# Shaping a nanobody against a PSP1 C-terminal domain

An isoleucine on one strand of the target offers a binder both a greasy side chain and backbone available for hydrogen bonding. Leucines lie nearby, with charged residues around them. The target is the PSP1 C-terminal domain-containing protein from Thermotogota, possibly a single domain of it, and the binder is a 113-residue nanobody. All structures and binding effects described here are computed, and none has been measured.

Target sequence: MELKARAVGVEIIPKGKIIYYSVPNGDEYERGDLVLVLGDFGLEVGKVLIPPREVVIDEVGYELKAVIRKLTDEDLEQYRKNVEDALKAFQICKQKIKEHGLPMKLLYAKYTFDRTRLIFFFSAEGRVDFRELVRDLAKIFKTRIELRQVGVRDEMKFFGGLGLCGLPTCCSTFLREFTSVTLKHAKKQQMMINPAKISGPCRRLLCCLTYEYDFYEKELEGIPDEGSTITYEGKRYKVVNVNVFLRTVTLFSEQEGEMIKLPFDYFRKGE

Starting nanobody: DVQLQASGGGSVQAGGSLRLSCVASQNLDNFVVLGWYRQVPGSQRERVALIYSKNTVYAGSVEGRFTISRDNAKNSIYLQMNNLKPEDSAVYYCRAESRNSYWGQGTQVTVSS

Predicted structure:
Amino acid sequence: MELKARAVGVEIIPKGKIIYYSVPNGDEYERGDLVLVLGDFGLEVGKVLIPPREVVIDEVGYELKAVIRKLTDEDLEQYRKNVEDALKAFQICKQKIKEHGLPMKLLYAKYTFDRTRLIFFFSAEGRVDFRELVRDLAKIFKTRIELRQVGVRDEMKFFGGLGLCGLPTCCSTFLREFTSVTLKHAKKQQMMINPAKISGPCRRLLCCLTYEYDFYEKELEGIPDEGSTITYEGKRYKVVNVNVFLRTVTLFSEQEGEMIKLPFDYFRKGE
Amino acid sequence: DVQLQASGGGSVQAGGSLRLSCVASQNLDNFVVLGWYRQVPGSQRERVALIYSKNTVYAGSVEGRFTISRDNAKNSIYLQMNNLKPEDSAVYYCRAESRNSYWGQGTQVTVSS
Repeated sequence: MELKARAVGVEIIPKGKIIYYSVPNGDEYERGDLVLVLGDFGLEVGKVLIPPREVVIDEVGYELKAVIRKLTDEDLEQYRKNVEDALKAFQICKQKIKEHGLPMKLLYAKYTFDRTRLIFFFSAEGRVDFRELVRDLAKIFKTRIELRQVGVRDEMKFFGGLGLCGLPTCCSTFLREFTSVTLKHAKKQQMMINPAKISGPCRRLLCCLTYEYDFYEKELEGIPDEGSTITYEGKRYKVVNVNVFLRTVTLFSEQEGEMIKLPFDYFRKGE
Repeated sequence: DVQLQASGGGSVQAGGSLRLSCVASQNLDNFVVLGWYRQVPGSQRERVALIYSKNTVYAGSVEGRFTISRDNAKNSIYLQMNNLKPEDSAVYYCRAESRNSYWGQGTQVTVSS
């Protein structure tokens, strides 16, 4: 029997991945509700994006933690205060980074809900010795200071940017989880392999390649691969081009110097 | 590396009391959320009581009857259960949470009518 739990989907970091938290039977939650949960950094406020539903525990991929409670009016006031103070802390930390001459870019600051930790998120190209910075910040804020280095794609979530297509990046708008992108994705989508043309502003392969992949797989089903050899009208041809947008296959016979274009329909016969 | 040892379960008549104990192998301040859960066969483990920072949270069905507490010197978490009812019968598990989550082995509570 599959083990199931009643859970809500919670967004803790804006536009971040949705994390499921268990809730008691009979408790009601609506999209937009604010809840107190235990997250990666401690006690955190999250927004319910997926109302209660049954989830199969093994399919979730991590151990479920419980929602602690919905925010009360007092909790909401504490949360707002924490956000205001985190904005002030961000400016102070930014100035201290400049004073220490550290090669790091400050992205975001947050308090845990109970203010036991103040976390600063930053990016840098290498290791940074921030021991003196932490000492200074601890004297100012009188709480445990944590600095967390984030990757370049996570940096885009905080600042946004434009993709090579000229639109806001998917990681800054709608993509909540990263999927590894390989050169196979680029080749299947008939792109020239040129690192400058298939790498995004974060210097990794374009994430958008992953969500177009299924379209190319479906459209190319039954179509011979570029570089393969087929027989047409009793002659052998090499497939030199497959154009998914024009829906044509270009064939070439080296022996006869002949180039022929055939429609995809030739290869699919009725479907 | 974190071990939790639960004890204090047993059989009791309705209206009676029991005190559950859970001893951690580490200082309780290493954890963010401490709590007790209970489970009847065929159901998910359900939260009974949590303690975090200076606050407690109880399931509605036990509020006013159960009290969670901690003793840092003994690395122990307690659940005082008063005015027990047959529907409180379950295996009770303590839980300690930080980045990771740890469970005790469970202790059976049985309440007779």

Numbering is sequential along each chain and follows no antibody scheme. At the outset, the binder's CDR2 lies against that isoleucine, target I68, while CDR1 meets target L38 and L43 and CDR3 reaches target E63 and K65. Each round makes one or more swaps in the template, the best design so far, and is judged against it.

## 1. R99->K

Binder R99, in CDR3, sits close to the like charge of target R148. Swapping it for lysine leaves predicted binding essentially unchanged, and the template stays. K99 only grazes target K65, so an awkward pairing disappears with little to replace it.

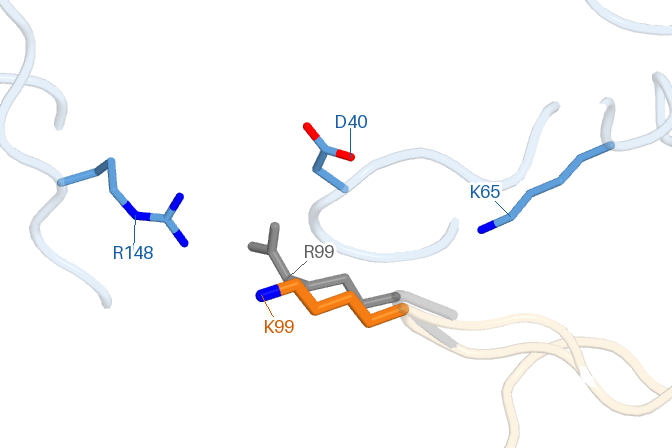
R99->K beside target D40, K65 and R148, with the old side chain gray, the new one orange and target residues blue. Here and below, any dashes link polar atoms that lie close in one sampled model; the text counts only contacts that most of the models share.

## 2. S98->N

Binder S98, also in CDR3, hydrogen-bonds through its backbone to target K65. The asparagine variant outperforms in silico and becomes the template. N98 makes the same backbone bond, so the contacts do not explain the gain.

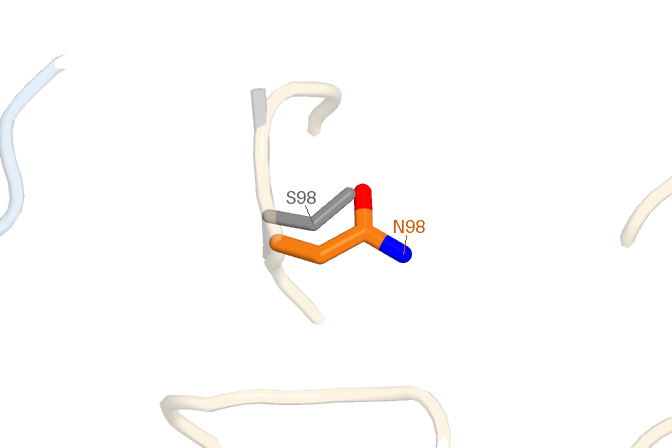
S98->N, with no target residue near enough to be drawn.

## 3. S53->P and S101->K

Binder S53 in CDR2 brushes target L43 and D114, and S101 in CDR3 brushes target E63. Together the swaps bring a large predicted loss and are dropped. No reliable pose emerges. Proline restricts the backbone and may distort CDR2, but the lysine could equally be responsible.

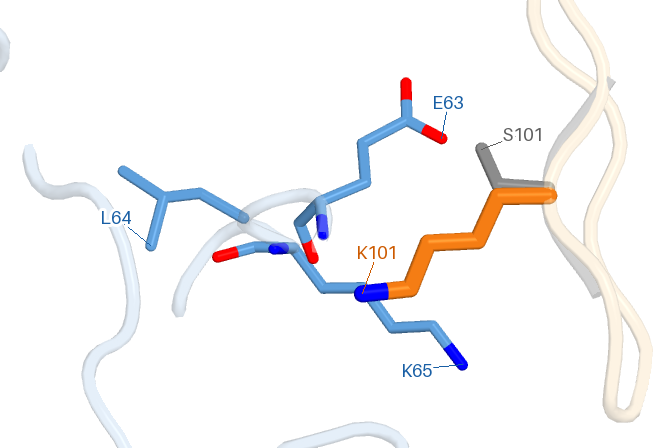
S101->K laid onto the earlier design's pose, near target E63, L64 and K65.

## 4. Y52->F and V57->S

In CDR2, binder Y52 rests on target L36, L43 and I68 and hydrogen-bonds to R69, while binder V57 scarcely reaches I68. The double variant is expected to be a stronger binder and becomes the template.

F52 keeps the hydrophobic contacts and, lacking a hydroxyl, simply lies against R69. S57 hydrogen-bonds to the backbone of I68 and nestles against I68 and R69. In the framework, binder Y37 gains contact with target A66, E46 with target P24, and Q44 bonds to the backbone of target V23. A nonpolar ring over the leucines and a small hydroxyl beside the strand plausibly suit this surface, though neither swap can be credited alone.

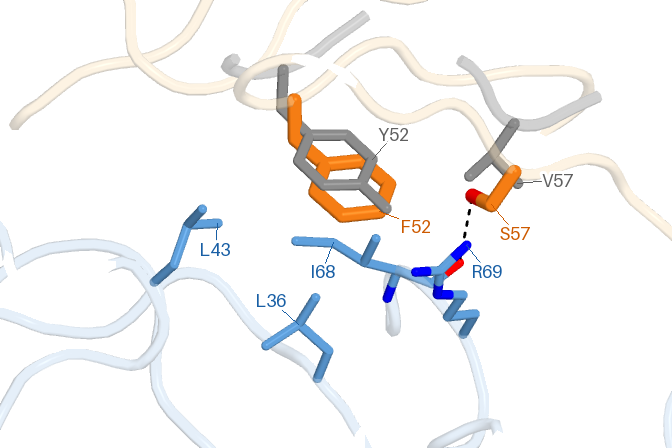
Y52->F and V57->S with target L36, L43, I68 and R69.

## 5. S57->K and R95->G

Binder S57 bonds to the backbone of target I68, and R95 in CDR3 forms a salt bridge with target E63. This pair underperforms severely in silico and is discarded. The variant has no dependable pose. Glycine cannot make the salt bridge, and lysine would put a long, positive side chain near target R69, so either could contribute.

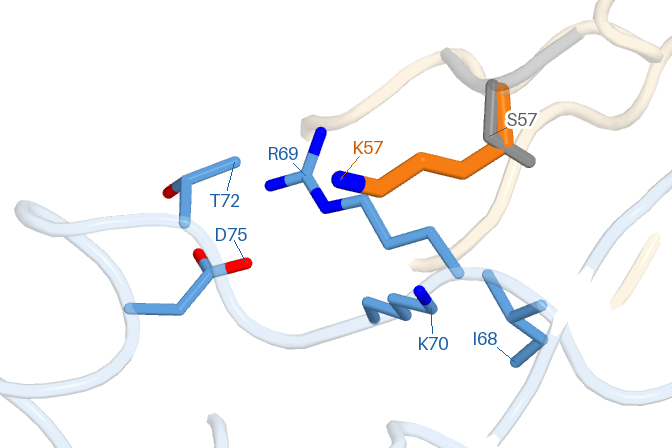
S57->K laid onto the earlier design's pose, among target I68, R69, K70, T72 and D75.

## 6. V32->W and E97->W

Binder V32 in CDR1 lies against target L38 and L43, and E97 in CDR3 also leans on L38. With tryptophan at both positions the predicted loss is large, and the template stands. The binder cannot be placed with confidence, perhaps because two bulky rings crowd the same leucine.

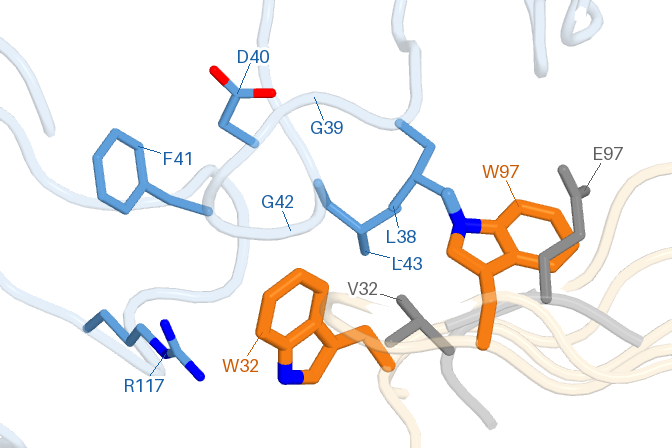
V32->W and E97->W near target L38, F41, L43 and R117.

## 7. N55->R and R95->M

Binder N55 in CDR2 makes only glancing contact with target R69, while R95 pairs with target E63. The variant is expected to be a much weaker binder and is not kept.

R55 forms salt bridges with target E74 and D75 and rests on F113, but also approaches the positive R69. M95 finds no lasting partner, and binder E46 leaves target P24. The new salt bridges apparently do not offset the lost one and the repulsion.

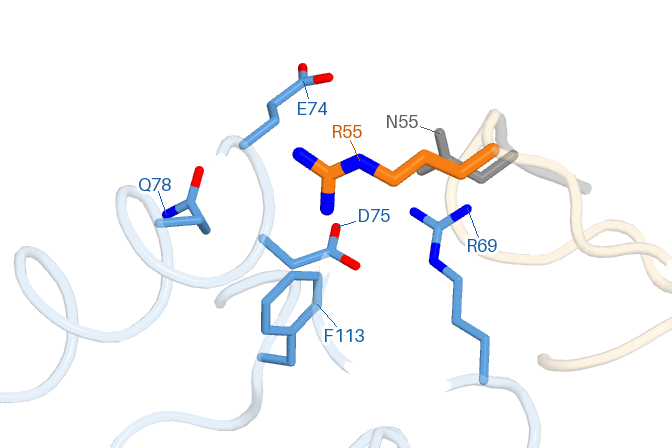
N55->R among target R69, E74, D75, Q78 and F113.

## 8. F52->L and T56->A

Binder F52 spans target L36, L43, I68 and R69, and the backbone of binder T56 bonds to R69. The swaps give a predicted loss, so both are set aside.

L52 reaches only L43, and A56 makes no steady contact. Binder S57 stops packing against I68, S53 loses a hydrogen bond to target D114, and Q44 trades its bond to target V23 for contact with I57. Leucine seems too small to cover the patch, although the alanine may also loosen CDR2.

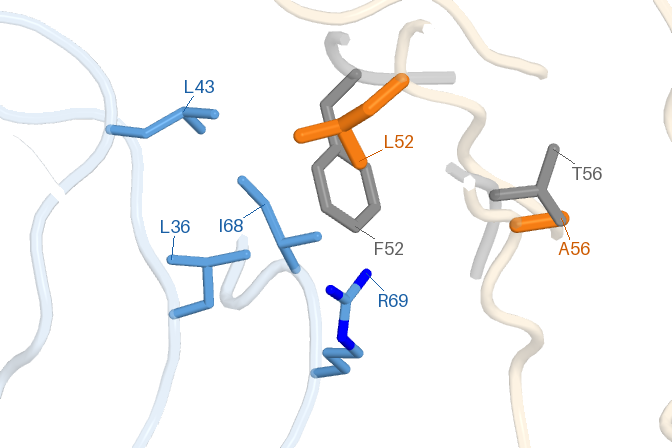
F52->L and T56->A with target L36, L43, I68 and R69.

## 9. F52->K

Here the only swap replaces the binder's ring over target L36, L43 and I68 with lysine. It underperforms in silico by a wide margin, and F52 stays. No credible pose remains. The likely cause is the loss of a broad nonpolar face, compounded by placing a charge on hydrophobic residues next to target R69.

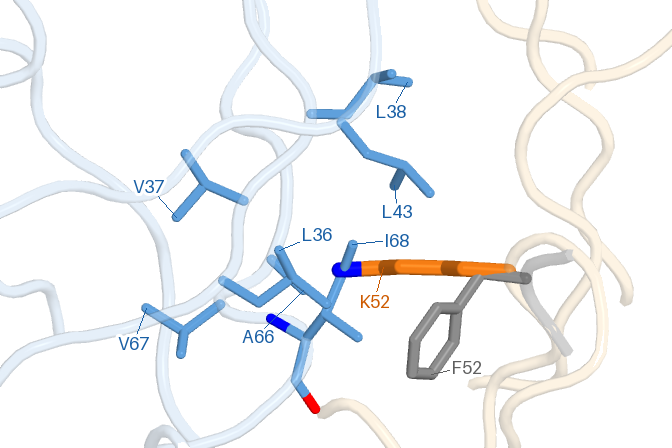
F52->K laid onto the earlier design's pose, near target L36, L38, L43 and I68.

## 10. L50->I and E97->V

Binder L50 in CDR2 touches target I68, and E97 touches target L38. A large predicted loss follows, leaving the template as it is. The pose is too uncertain to show why. Both new residues branch close to the backbone, which might disturb the fit even where the chemistry is compatible.

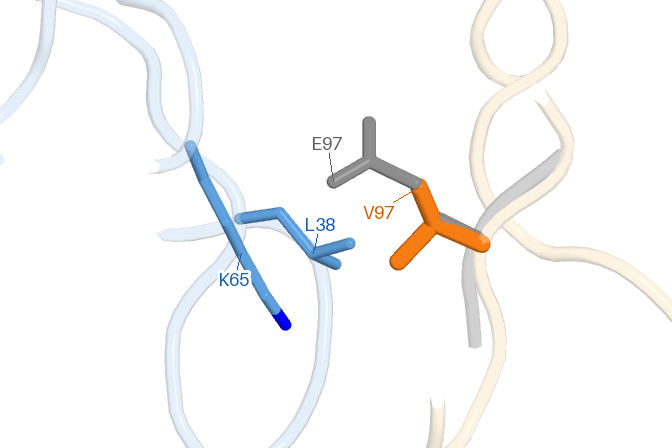
E97->V laid onto the earlier design's pose, beside target L38 and K65.

## 11. V32->E and R95->H

Binder V32 contacts target L38 and L43, and R95 bridges to target E63. This variant is expected to be a weaker binder and is rejected.

E32 keeps L38 and gains a salt bridge with target R117, but gives up L43. Binder E97 now packs and forms a salt bridge with target K65. H95, shorter than arginine and usually neutral, holds no steady contact. The lost interactions appear to matter more than the new ones.

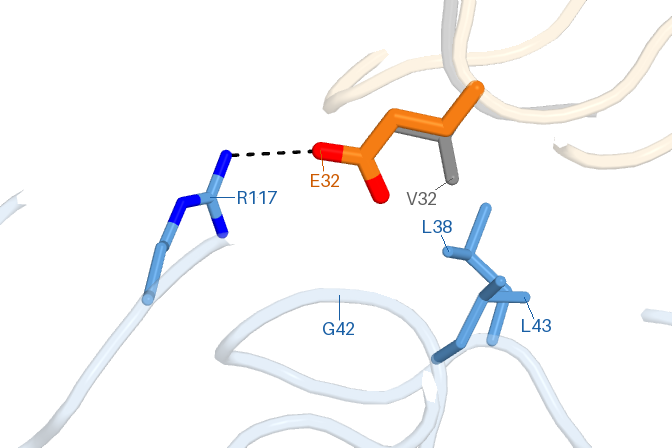
V32->E with target L38, G42, L43 and R117.

## 12. V32->E and R95->N

The same glutamate replaces binder V32 over target L38 and L43, now with asparagine replacing the partner of target E63. The predicted loss is large, and neither swap is retained.

E32 again meets L38 and R117, N95 has no stable partner, and binder Q44 loses its bond to target V23. This variant differs from the previous one only at position 95, so that position matters, with histidine the less costly substitute in this pairing.

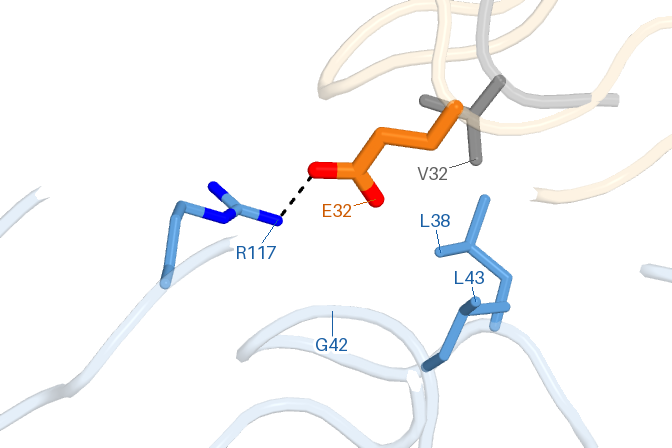
V32->E, in the variant carrying R95->N, near target L38, G42, L43 and R117.

## 13. F52->R and S57->D

Binder F52 covers target L36, L43 and I68, and S57 bonds to the I68 backbone. The charged pair underperforms heavily in silico and is not carried forward. No trustworthy pose is found. Arginine probably suits the hydrophobic patch as poorly as lysine does, but the aspartate's share is unknown.

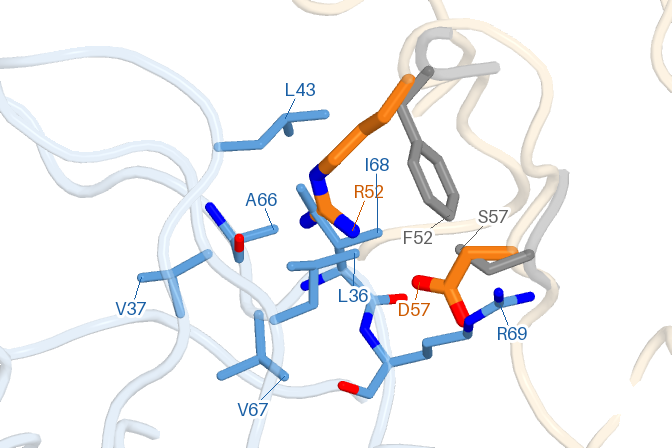
F52->R and S57->D laid onto the earlier design's pose, near target L36, L43, I68 and R69.

## 14. N55->G and R99->K

Binder N55 skims target R69, and in this template R99 lies near the like charge of target R117. The swaps yield a predicted gain and form the new template.

G55 still only skims R69, and K99 has no steady contact. However, binder K54 now bonds through its backbone to R69 and rests on target F113, while Q44 exchanges its bond to target V23 for contact with I57. Glycine may let the CDR2 turn settle closer. R99->K made little difference in round 1, but that was on another template, so the credit cannot be assigned firmly.

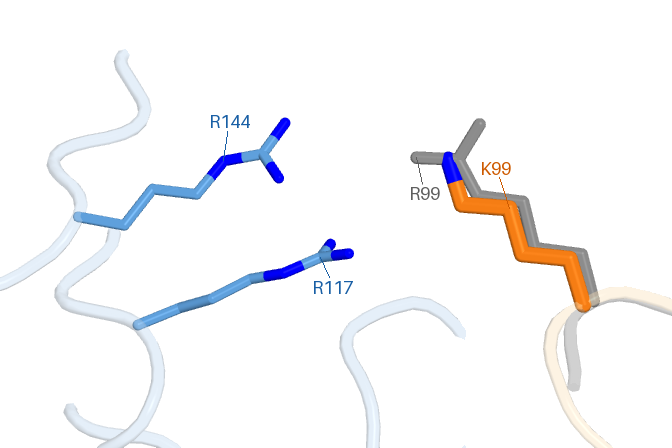
R99->K near target R117 and R144.

## The resulting design

The best design carries Y52->F, N55->G, V57->S, S98->N and R99->K. It is expected to be a much stronger binder than the starting nanobody, and its interface is modelled with confidence.

Final nanobody: DVQLQASGGGSVQAGGSLRLSCVASQNLDNFVVLGWYRQVPGSQRERVALIFSKGTSYAGSVEGRFTISRDNAKNSIYLQMNNLKPEDSAVYYCRAENKNSYWGQGTQVTVSS

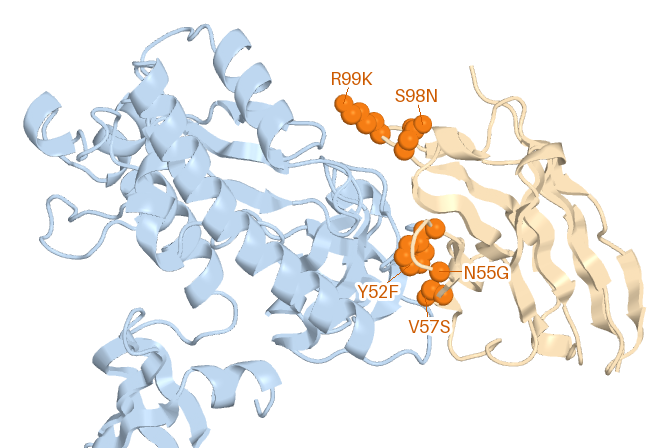
The final complex, with the target pale blue, the binder pale orange and side chains that differ from the start as orange spheres.

## What the target wants

The predictions favor an aromatic ring at binder position 52, covering target L36, L43 and I68. Around it, they favor keeping L50 against I68, and V32, V33 and E97 against L38. Along target I68 and R69, the preferred CDR2 has a small hydroxyl side chain at 57, a flexible glycine at 55, and backbone hydrogen bonds from 54 and 56. Asparagine is favored over serine at 98, for reasons the contacts leave open.

Binder R95 appears to be the polar anchor at target E63: every variant lacking it shows a predicted loss, although each carries a second swap. The framework also contributes, notably R47 against target D27 and the backbone of V67 and I68, but no round tests it.

The predictions argue most directly against a positive charge at 52. From paired swaps, they also caution against a smaller residue there, charges at 57, proline at 53, bulky rings crowding target L38, the combination of I50 and V97, and trading established contacts for salt bridges at the rim.